# A nanobody against the loops of a Peptoniphilus flavodoxin

The target is a flavodoxin from Peptoniphilus, a member of a family of small electron-carrying proteins. The site is made mostly of loops that present aromatic, polar and charged side chains. The binder is a 120-residue nanobody, numbered sequentially along its chain rather than by an antibody convention. All structures and outcomes here are computational predictions, untested by experiment.

Target sequence: MAKNILTAYFSASGNTEKMAKKIADFISCDIFKISPQEDYKSEDLDWRNENSRACLENKNPSTRPKIKNNVENFNSYDLILLGFPIWWHKAPLIINTFLESYDFSNKKIIYFMTDEGSVNLEVQENLKPSLKSNVKIEEGLLMQGPINEQELKNWLKKIGLIK

Starting nanobody: QVQLVETGGGLVQAGGSLRLSCAASGNNIGRLILGWFRQAPGKQRELVAAIKGETDTYYADSVKGRFTISRDNTKGSVYLQMNSLKPEDTAVYYCAAFPASSGVGQPDYWGRGTQVTVSS

Co-folded model of the target and the binder:
């Protein structure tokens, strides 16, 4: 019974979306796609272009990309499973927009991540300033490479969300 | 674990050529960008060239037209062909690896480096 759990995620290339949908299926919880007002296109993510949108956002970390949709009945959730890809060793700045858009008092956040091999992540340091100091935010699963369903189930069992 | 081992450095006269090699191994090596950085004495480490896959390349302006990066995924090797070398190219050259999502400025893995010295 997972009416009090929301799986919220941002995905640009689809890997995080696959993981989030599997989590929501396994738990039978609500799911929310954090949708940017301006979608990220392939050229926005071009690693060769120092002036690509994603690179410019990384250089200006106070940027808050706008979100075009809203969570219905946000106050009904006690646990937010928050998913995102790793960009420049941290969460994409739209995640900071999401955290700053709702009151997370009396709620717990567990984040999960997709990545292709980054080390020395700075996720906690970069997300905490977008939250009040008493909000519980906890690192969850880091999925390196292709989505491994057994690793995902093992994690969900470990944190008590499936049998 | 990613491991990177450089070879091919040495002393060369200005106008000459050298070819650097990097043996790259690891579980996810094929998904990573591989590249070369260099650090001259007293200077910051700087990106020289990088390659994603075997064809998607990047070059610093200071080396365009003189240096060529190539990659053989079958051998797990990346190469830097350095032509028309100048004394300003003198540095320790490092092989590096990183995912595209980290951009070219923050490599996750480094080799030990190989010295290149260009005499005037």
């Amino acid at each position: 019974m997972a009416k009090n759990i929301l799986t919220a995620y941002f995905s640009a290339s689809g890997n995080t979306e696959k993981m989030a949908k599997k989590i929501a299926d396994f738990i039978s919880c609500d799911i929310f796609k954090i949708s940017p007002q301006e979608d990220y296109k392939s050229e926005d993510l071009d690693w060769r272009n120092e002036n690509s949108r994603a690179c410019l956002e990384n250089k200006n970390p106070s940027t808050r990309p706008k979100i075009k949709n809203n969570v219905e009945n946000f106050n009904s959730y006690d646990l937010i499973l928050l998913g995102f890809p790793i960009w420049w060793h941290k969460a994409p700045l739209i995640i900071n927009t999401f955290l700053e858009s709702y009151d997370f008092s009396n709620k717990k956040i567990i984040y999960f991540m997709t990545d292709e091999g980054s080390v020395n992540l700075e996720v906690q340091e970069n997300l905490k300033p977008s939250l009040k100091s008493n909000v519980k935010i906890e690192e969850g699963l880091l999925m390196q490479g292709p989505i491994n369903e057994q690793e995902l189930k093992n994690w969900l069992k470990k944190i008590g969300l499936i049998k | 674990q990613v491991q990177l081992v450089e070879t091919g450095g040495g002393l060369v006269q200005a106008g000459g050529s050298l070819r650097l090699s990097c043996a790259a191994s690891g579980n996810n090596i094929g998904r990573l960008i591989l590249g070369w950085f260099r650090q001259a004495p007293g200077k910051q480490r700087e990106l020289v060239a990088a390659i994603k896959g075997e064809t998607d390349t990047y070059y610093a302006d200071s080396v365009k037209g003189r240096f060529t990066i190539s990659r053989d995924n079958t051998k797990g090797s990346v190469y830097l062909q350095m032509n028309s070398l100048k004394p300003e190219d003198t540095a320790v050259y490092y092989c590096a690896a990183f995912p595209a999502s980290s951009g070219v400025g923050q490599p996750d893995y480094w080799g030990r480096g190989t010295q290149v010295t260009v005499s005037s």

In the starting model, the binder's CDR2 loop meets target Trp47 and Arg48. CDR3 touches Trp47 as well and runs along two more target segments, Ile86 to His89 and Glu116 to Val119. In CDR1, Ile33 rests on target Trp47 and Arg31 forms a salt bridge with target Glu116. Every mutation below is made in the binder, and each variant is built on and compared with the best design so far.

## The edge of CDR2 and the middle of CDR3

Mutating threonine 57 to aspartate leaves predicted binding about the same. Both side chains only graze target Arg48, so the new negative charge forms no salt bridge with it. The starting design is retained.

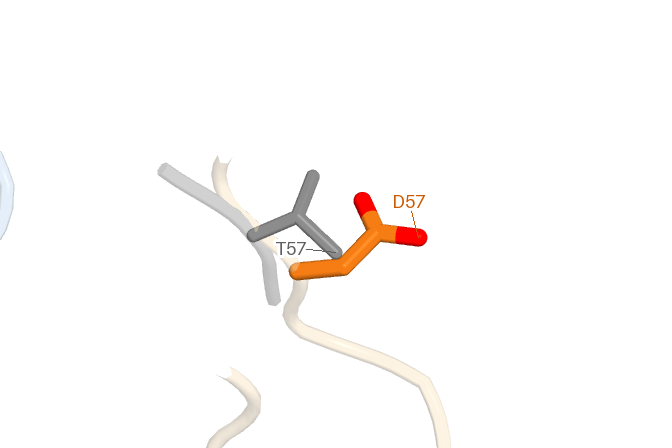
Threonine 57 to aspartate, with the old side chain in gray and the new one in orange; target residues, blue in the close-ups, are too distant to be drawn here. The close-ups each come from a single predicted structure, whose polar contacts are dashed; some don't hold up in repeat predictions, and the text doesn't count them.

Combining threonine 57 to aspartate with glycine 105 to aspartate gives a predicted gain. Asp57 again sits at the margin of target Arg48, while Asp105 forms a hydrogen bond to target Trp88 where glycine had no steady contact. Since the mutation at 57 made no difference alone, position 105 is the likely source of the gain. Both mutations are carried forward.

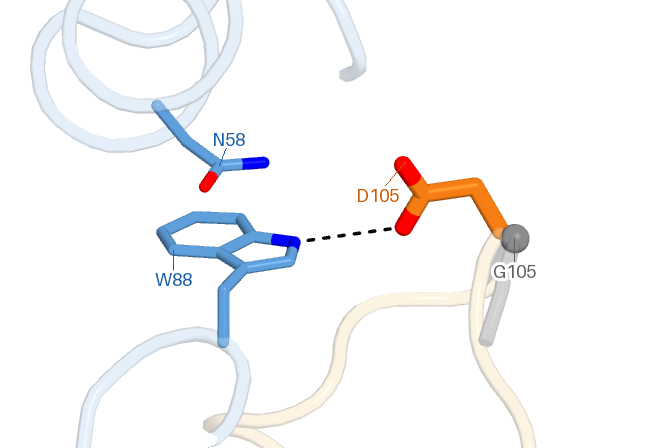
Glycine 105 to aspartate, shown with target Asn58 and Trp88.

With glutamine 106 to arginine, the modelled interaction gets stronger. Glutamine lay against target Trp88 and His89 and hydrogen-bonded to the histidine. Arginine keeps the His89 contacts and reaches farther, donating hydrogen bonds to the backbone of target Val119 and Asn120 and forming a salt bridge with Glu122. Its length and positive charge appear to outweigh the loss of the bond between binder Asp105 and target Trp88. Arg106 joins the best design so far.

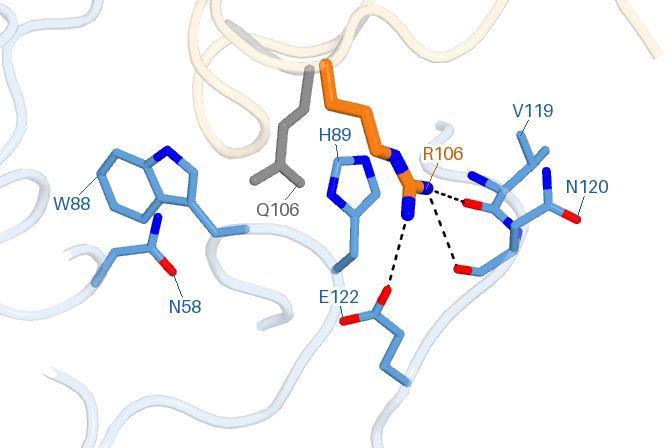
Glutamine 106 to arginine, shown with target Trp88, His89, Val119, Asn120 and Glu122.

## Contacts at target Gly117 and Val119

Changing aspartate 57 to asparagine together with tyrosine 109 to tryptophan has no clear effect on predicted binding. Position 57 remains peripheral. Like tyrosine, Trp109 covers target Val119 and hydrogen-bonds to the backbone of Gly117, so one aromatic side chain seems to stand in for the other. Neither mutation is kept.

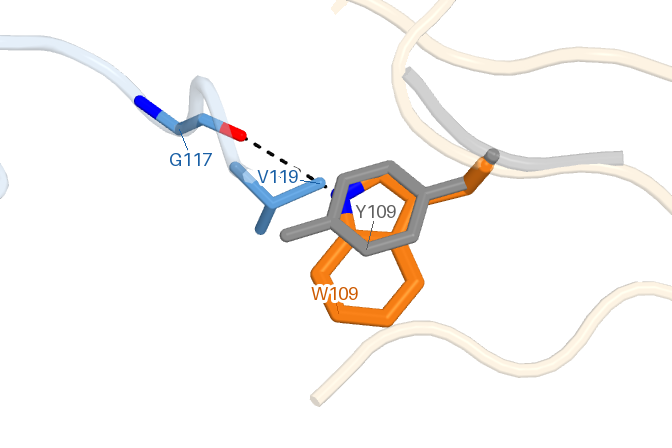
Tyrosine 109 to tryptophan, shown with target Gly117 and Val119.

Tyrosine 109 to glutamate causes a large predicted loss. Glutamate hardly reaches target Val119 and makes no bond to Gly117. Nearby contacts go too: binder Pro99 leaves target Gly117, and binder Ser102 and Arg106 lose their bonds to target His89 and the Val119 backbone, respectively. A charged side chain is probably a poor cover for the nonpolar valine, and the ring may also steady CDR3. Tyrosine stays.

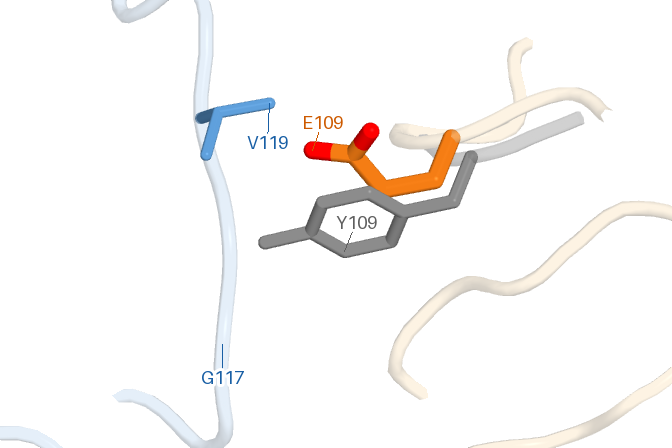
Tyrosine 109 to glutamate, shown with target Gly117 and Val119.

## Around target Trp47 and Trp88

Lysine 52 to proline is predicted to impair binding. Lysine lay against target Trp47, which proline only brushes. Binder Ala50 and Tyr58 also lose contact with that ring, and binder Asp56 exchanges its salt bridge with target Arg48 for a hydrogen bond involving the backbone. New contacts, from binder Phe98 to target Trp47 and binder Asp105 to target Asn58, do not compensate. Proline's short, rigid ring may disturb the way CDR2 cradles the tryptophan, and the variant is set aside.

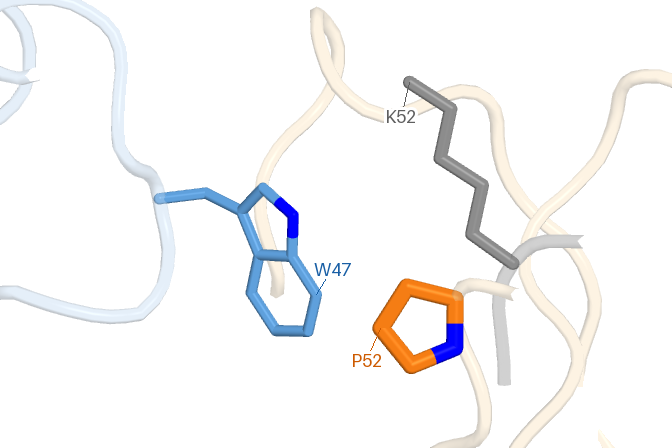
Lysine 52 to proline, shown with target Trp47.

Valine 104 to arginine yields a predicted gain. Valine touched only target Trp47. Arginine preserves that packing, adds a hydrogen bond to the backbone of target Arg48, and lies against Glu50, forming a salt bridge. A long side chain with a charged tip plausibly suits a loop that offers an aromatic ring beside hydrogen-bond acceptors. Although binder Arg106 loses its bond to target His89, this variant becomes the best design so far.

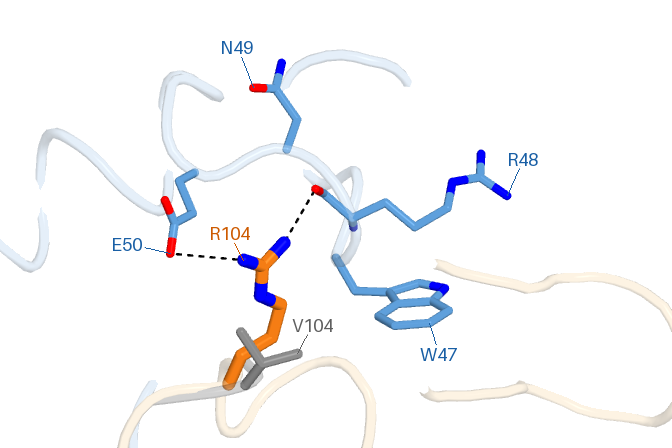
Valine 104 to arginine, shown with target Trp47, Arg48, Asn49 and Glu50.

The modelled interaction weakens when serine 102 is mutated to phenylalanine. Serine hydrogen-bonded to target His89 and Ser118. Phenylalanine instead packs among target Leu45, Ala54, Cys55, Trp87 and Trp88, with a backbone hydrogen bond to Trp88. Binder Phe98 and Arg104 gain contacts with target Trp47, but binder Ala100 loses its own, and Pro99 and Tyr109 detach from target Gly117. The ring finds a nonpolar pocket, apparently at the cost of displacing other parts of CDR3, and it is not adopted.

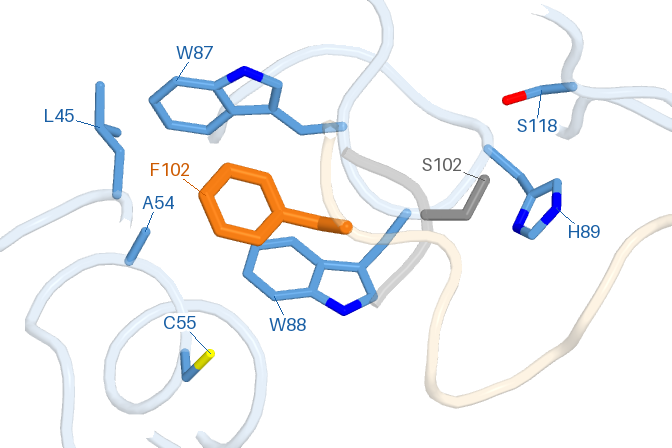
Serine 102 to phenylalanine, shown with target Leu45, Ala54, Cys55, Trp87, Trp88, His89 and Ser118.

Arginine 104 to glycine brings a predicted loss. Without a side chain, the position has no steady contact with the target, giving up the packing on Trp47, the bond to the Arg48 backbone and the salt bridge with Glu50. This supports a direct role for the arginine, which is retained.

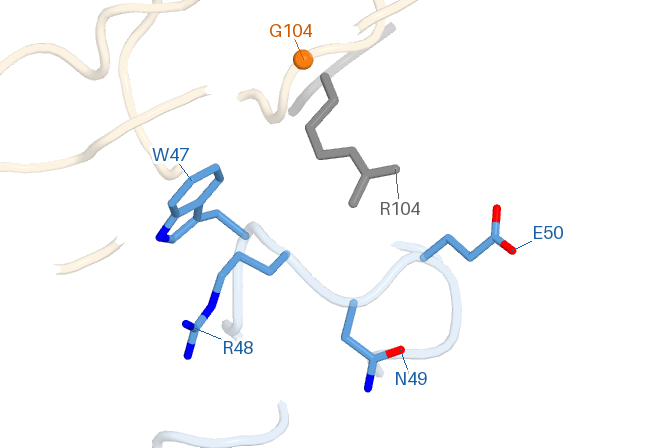
Arginine 104 to glycine, shown with target Trp47, Arg48, Asn49 and Glu50.

## The C-terminal side of CDR3

Predicted binding is essentially unchanged by tyrosine 109 to phenylalanine. Removing the hydroxyl removes the hydrogen bond to target Gly117, but the ring still rests on Val119. Taken with the tryptophan and glutamate variants, this suggests that aromatic packing matters more here than the hydrogen bond. The best design so far keeps its tyrosine.

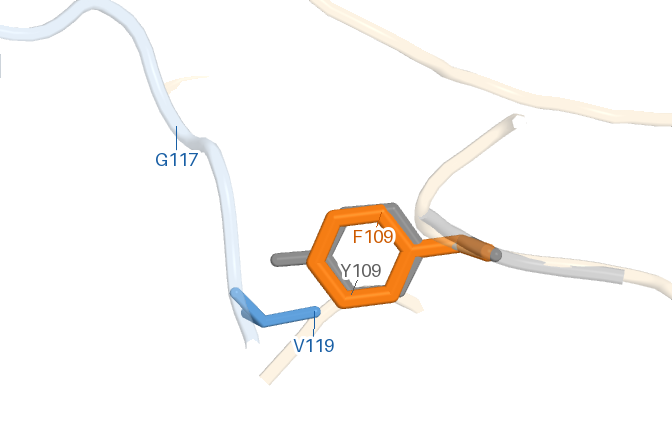
Tyrosine 109 to phenylalanine, shown with target Gly117 and Val119.

Aspartate 108 to tyrosine is predicted to impair binding severely. Aspartate fits against target Ser118 and Val119 and hydrogen-bonds to His89 and the Val119 backbone. The variant cannot be placed on the target with confidence, so its contacts are unknown. A bulky ring may simply not fit where the compact carboxylate sits. Asp108 remains.

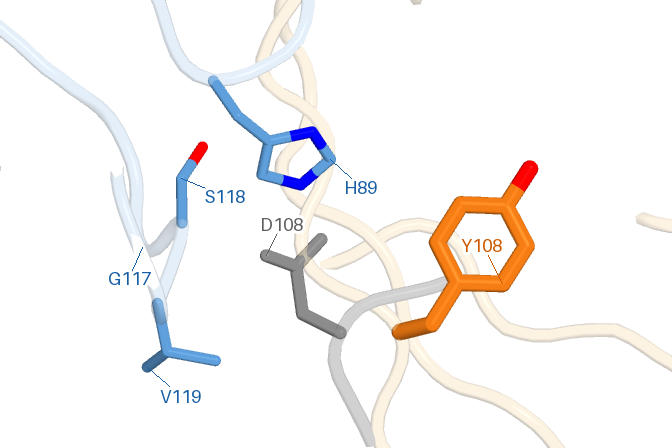
Aspartate 108 to tyrosine, with the variant laid onto the earlier design's pose beside target His89, Gly117, Ser118 and Val119.

## CDR2 and the tip of CDR3

Tyrosine 58 to glutamine produces a large predicted loss. Glutamine still lies against target Trp47 and Arg48, as tyrosine did, so the local contacts do not explain the size of the effect. Farther away, binder Arg104 loses its salt bridge with target Glu50, and Arg106 its bond to the target Asn120 backbone. The broad, rigid ring may help position the nanobody in a way that a flexible amide cannot. The mutation is discarded.

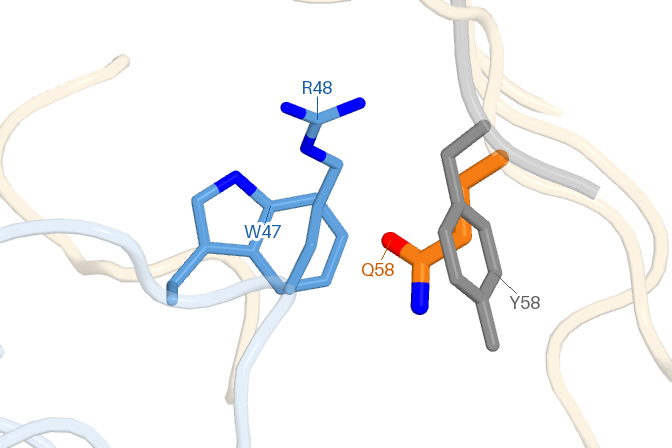
Tyrosine 58 to glutamine, shown with target Trp47 and Arg48.

When glycine 103 to serine is paired with arginine 104 to leucine, the modelled interaction gets weaker. Position 103 only skims target Trp88 in either form. Leucine maintains packing on target Trp47 but cannot make arginine's polar contacts. Binder Ser102 loses its bond to target Ser118, and binder Arg106 regains its bond to His89 while losing those to the Val119 backbone and Glu122. The effects of the two mutations cannot be separated, and neither is carried forward.

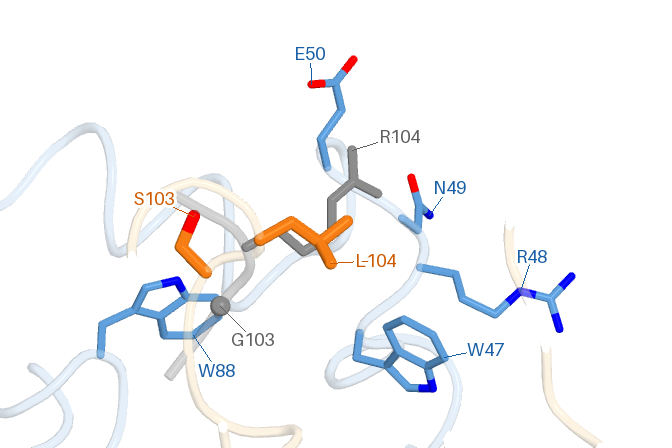
Glycine 103 to serine and arginine 104 to leucine, shown with target Trp47, Arg48, Glu50 and Trp88.

Serine 102 to glycine combined with arginine 104 to valine leaves the modelled interaction about level. Glycine gives up serine's bonds to target His89 and Ser118, and valine retains only a faint contact with Trp47. Meanwhile, binder Asp105 packs against and hydrogen-bonds to target Trp88, and Arg106 recovers its bond to His89. These gains may offset the losses. The best design so far is unchanged.

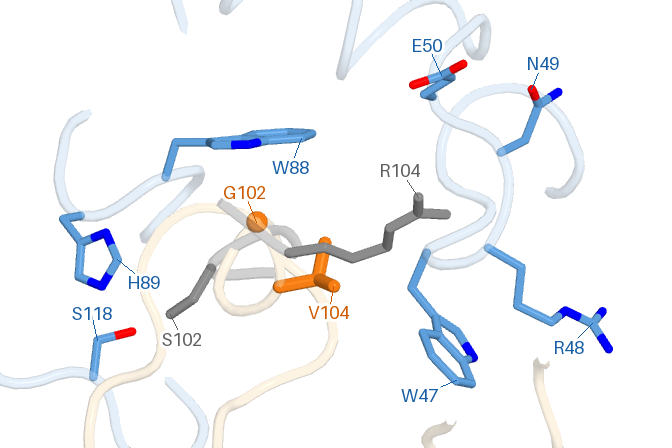
Serine 102 to glycine and arginine 104 to valine, shown with target Trp47, Arg48, Glu50, Trp88, His89 and Ser118.

Serine 102 to glycine alone is predicted to improve binding. Glycine makes only slight contact with target Trp88 and His89, the serine hydrogen bonds are gone, and binder Pro99 leaves target Gly117. However, Asp105 again settles against target Trp88 with a hydrogen bond, and Arg104 gains a bond to the target Trp47 backbone. Glycine probably helps indirectly, giving the loop room or freedom to seat its neighbors. In the preceding variant, the loss of Arg104 seems to have masked this benefit. Gly102 is kept.

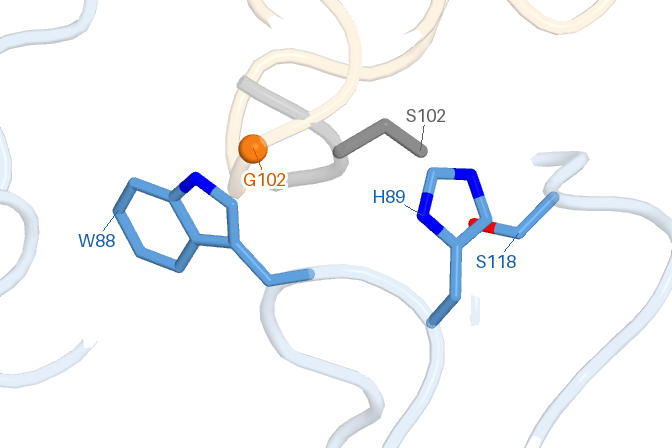
Serine 102 to glycine, shown with target Trp88, His89 and Ser118.

## The resulting interface

The best design overall carries Asp57, Gly102, Arg104, Asp105 and Arg106. It shows a large predicted gain over the starting nanobody, and its interface is modelled with confidence.

Final nanobody: QVQLVETGGGLVQAGGSLRLSCAASGNNIGRLILGWFRQAPGKQRELVAAIKGETDDYYADSVKGRFTISRDNTKGSVYLQMNSLKPEDTAVYYCAAFPASGGRDRPDYWGRGTQVTVSS

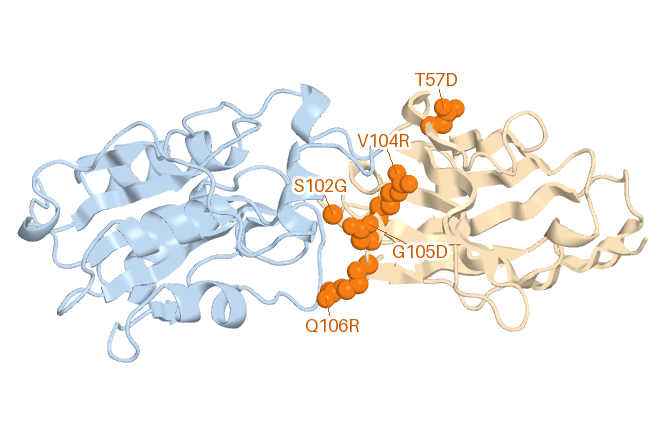
The final complex, with the target in pale blue, the binder in pale orange and the side chains that differ from the start as orange spheres.

At target Trp47 and Arg48, the predictions favor a close-fitting cradle that includes an aromatic residue at binder position 58 and lysine rather than proline at 52. Binder Ile33, Ala50, Asp56 and Ala100 complete it, though they were not varied. Arginine is preferred at 104. In the final model it bonds to the backbone of target Trp47 and Arg48, while the Glu50 salt bridge seen earlier is less certain.

Along target Trp88, His89 and Val119 to Glu122, the predictions favor aspartate at binder position 105, a long, positively charged arginine at 106, a compact aspartate at 108 and an aromatic ring at 109. Glycine is the best residue tried at 102, and position 57 appears tolerant. They disfavor bulky rings at 102 and 108, glutamate at 109, glutamine at 58 and removal of the side chain at 104. Added contacts at a single position appear worthwhile only when the rest of the loop stays well seated.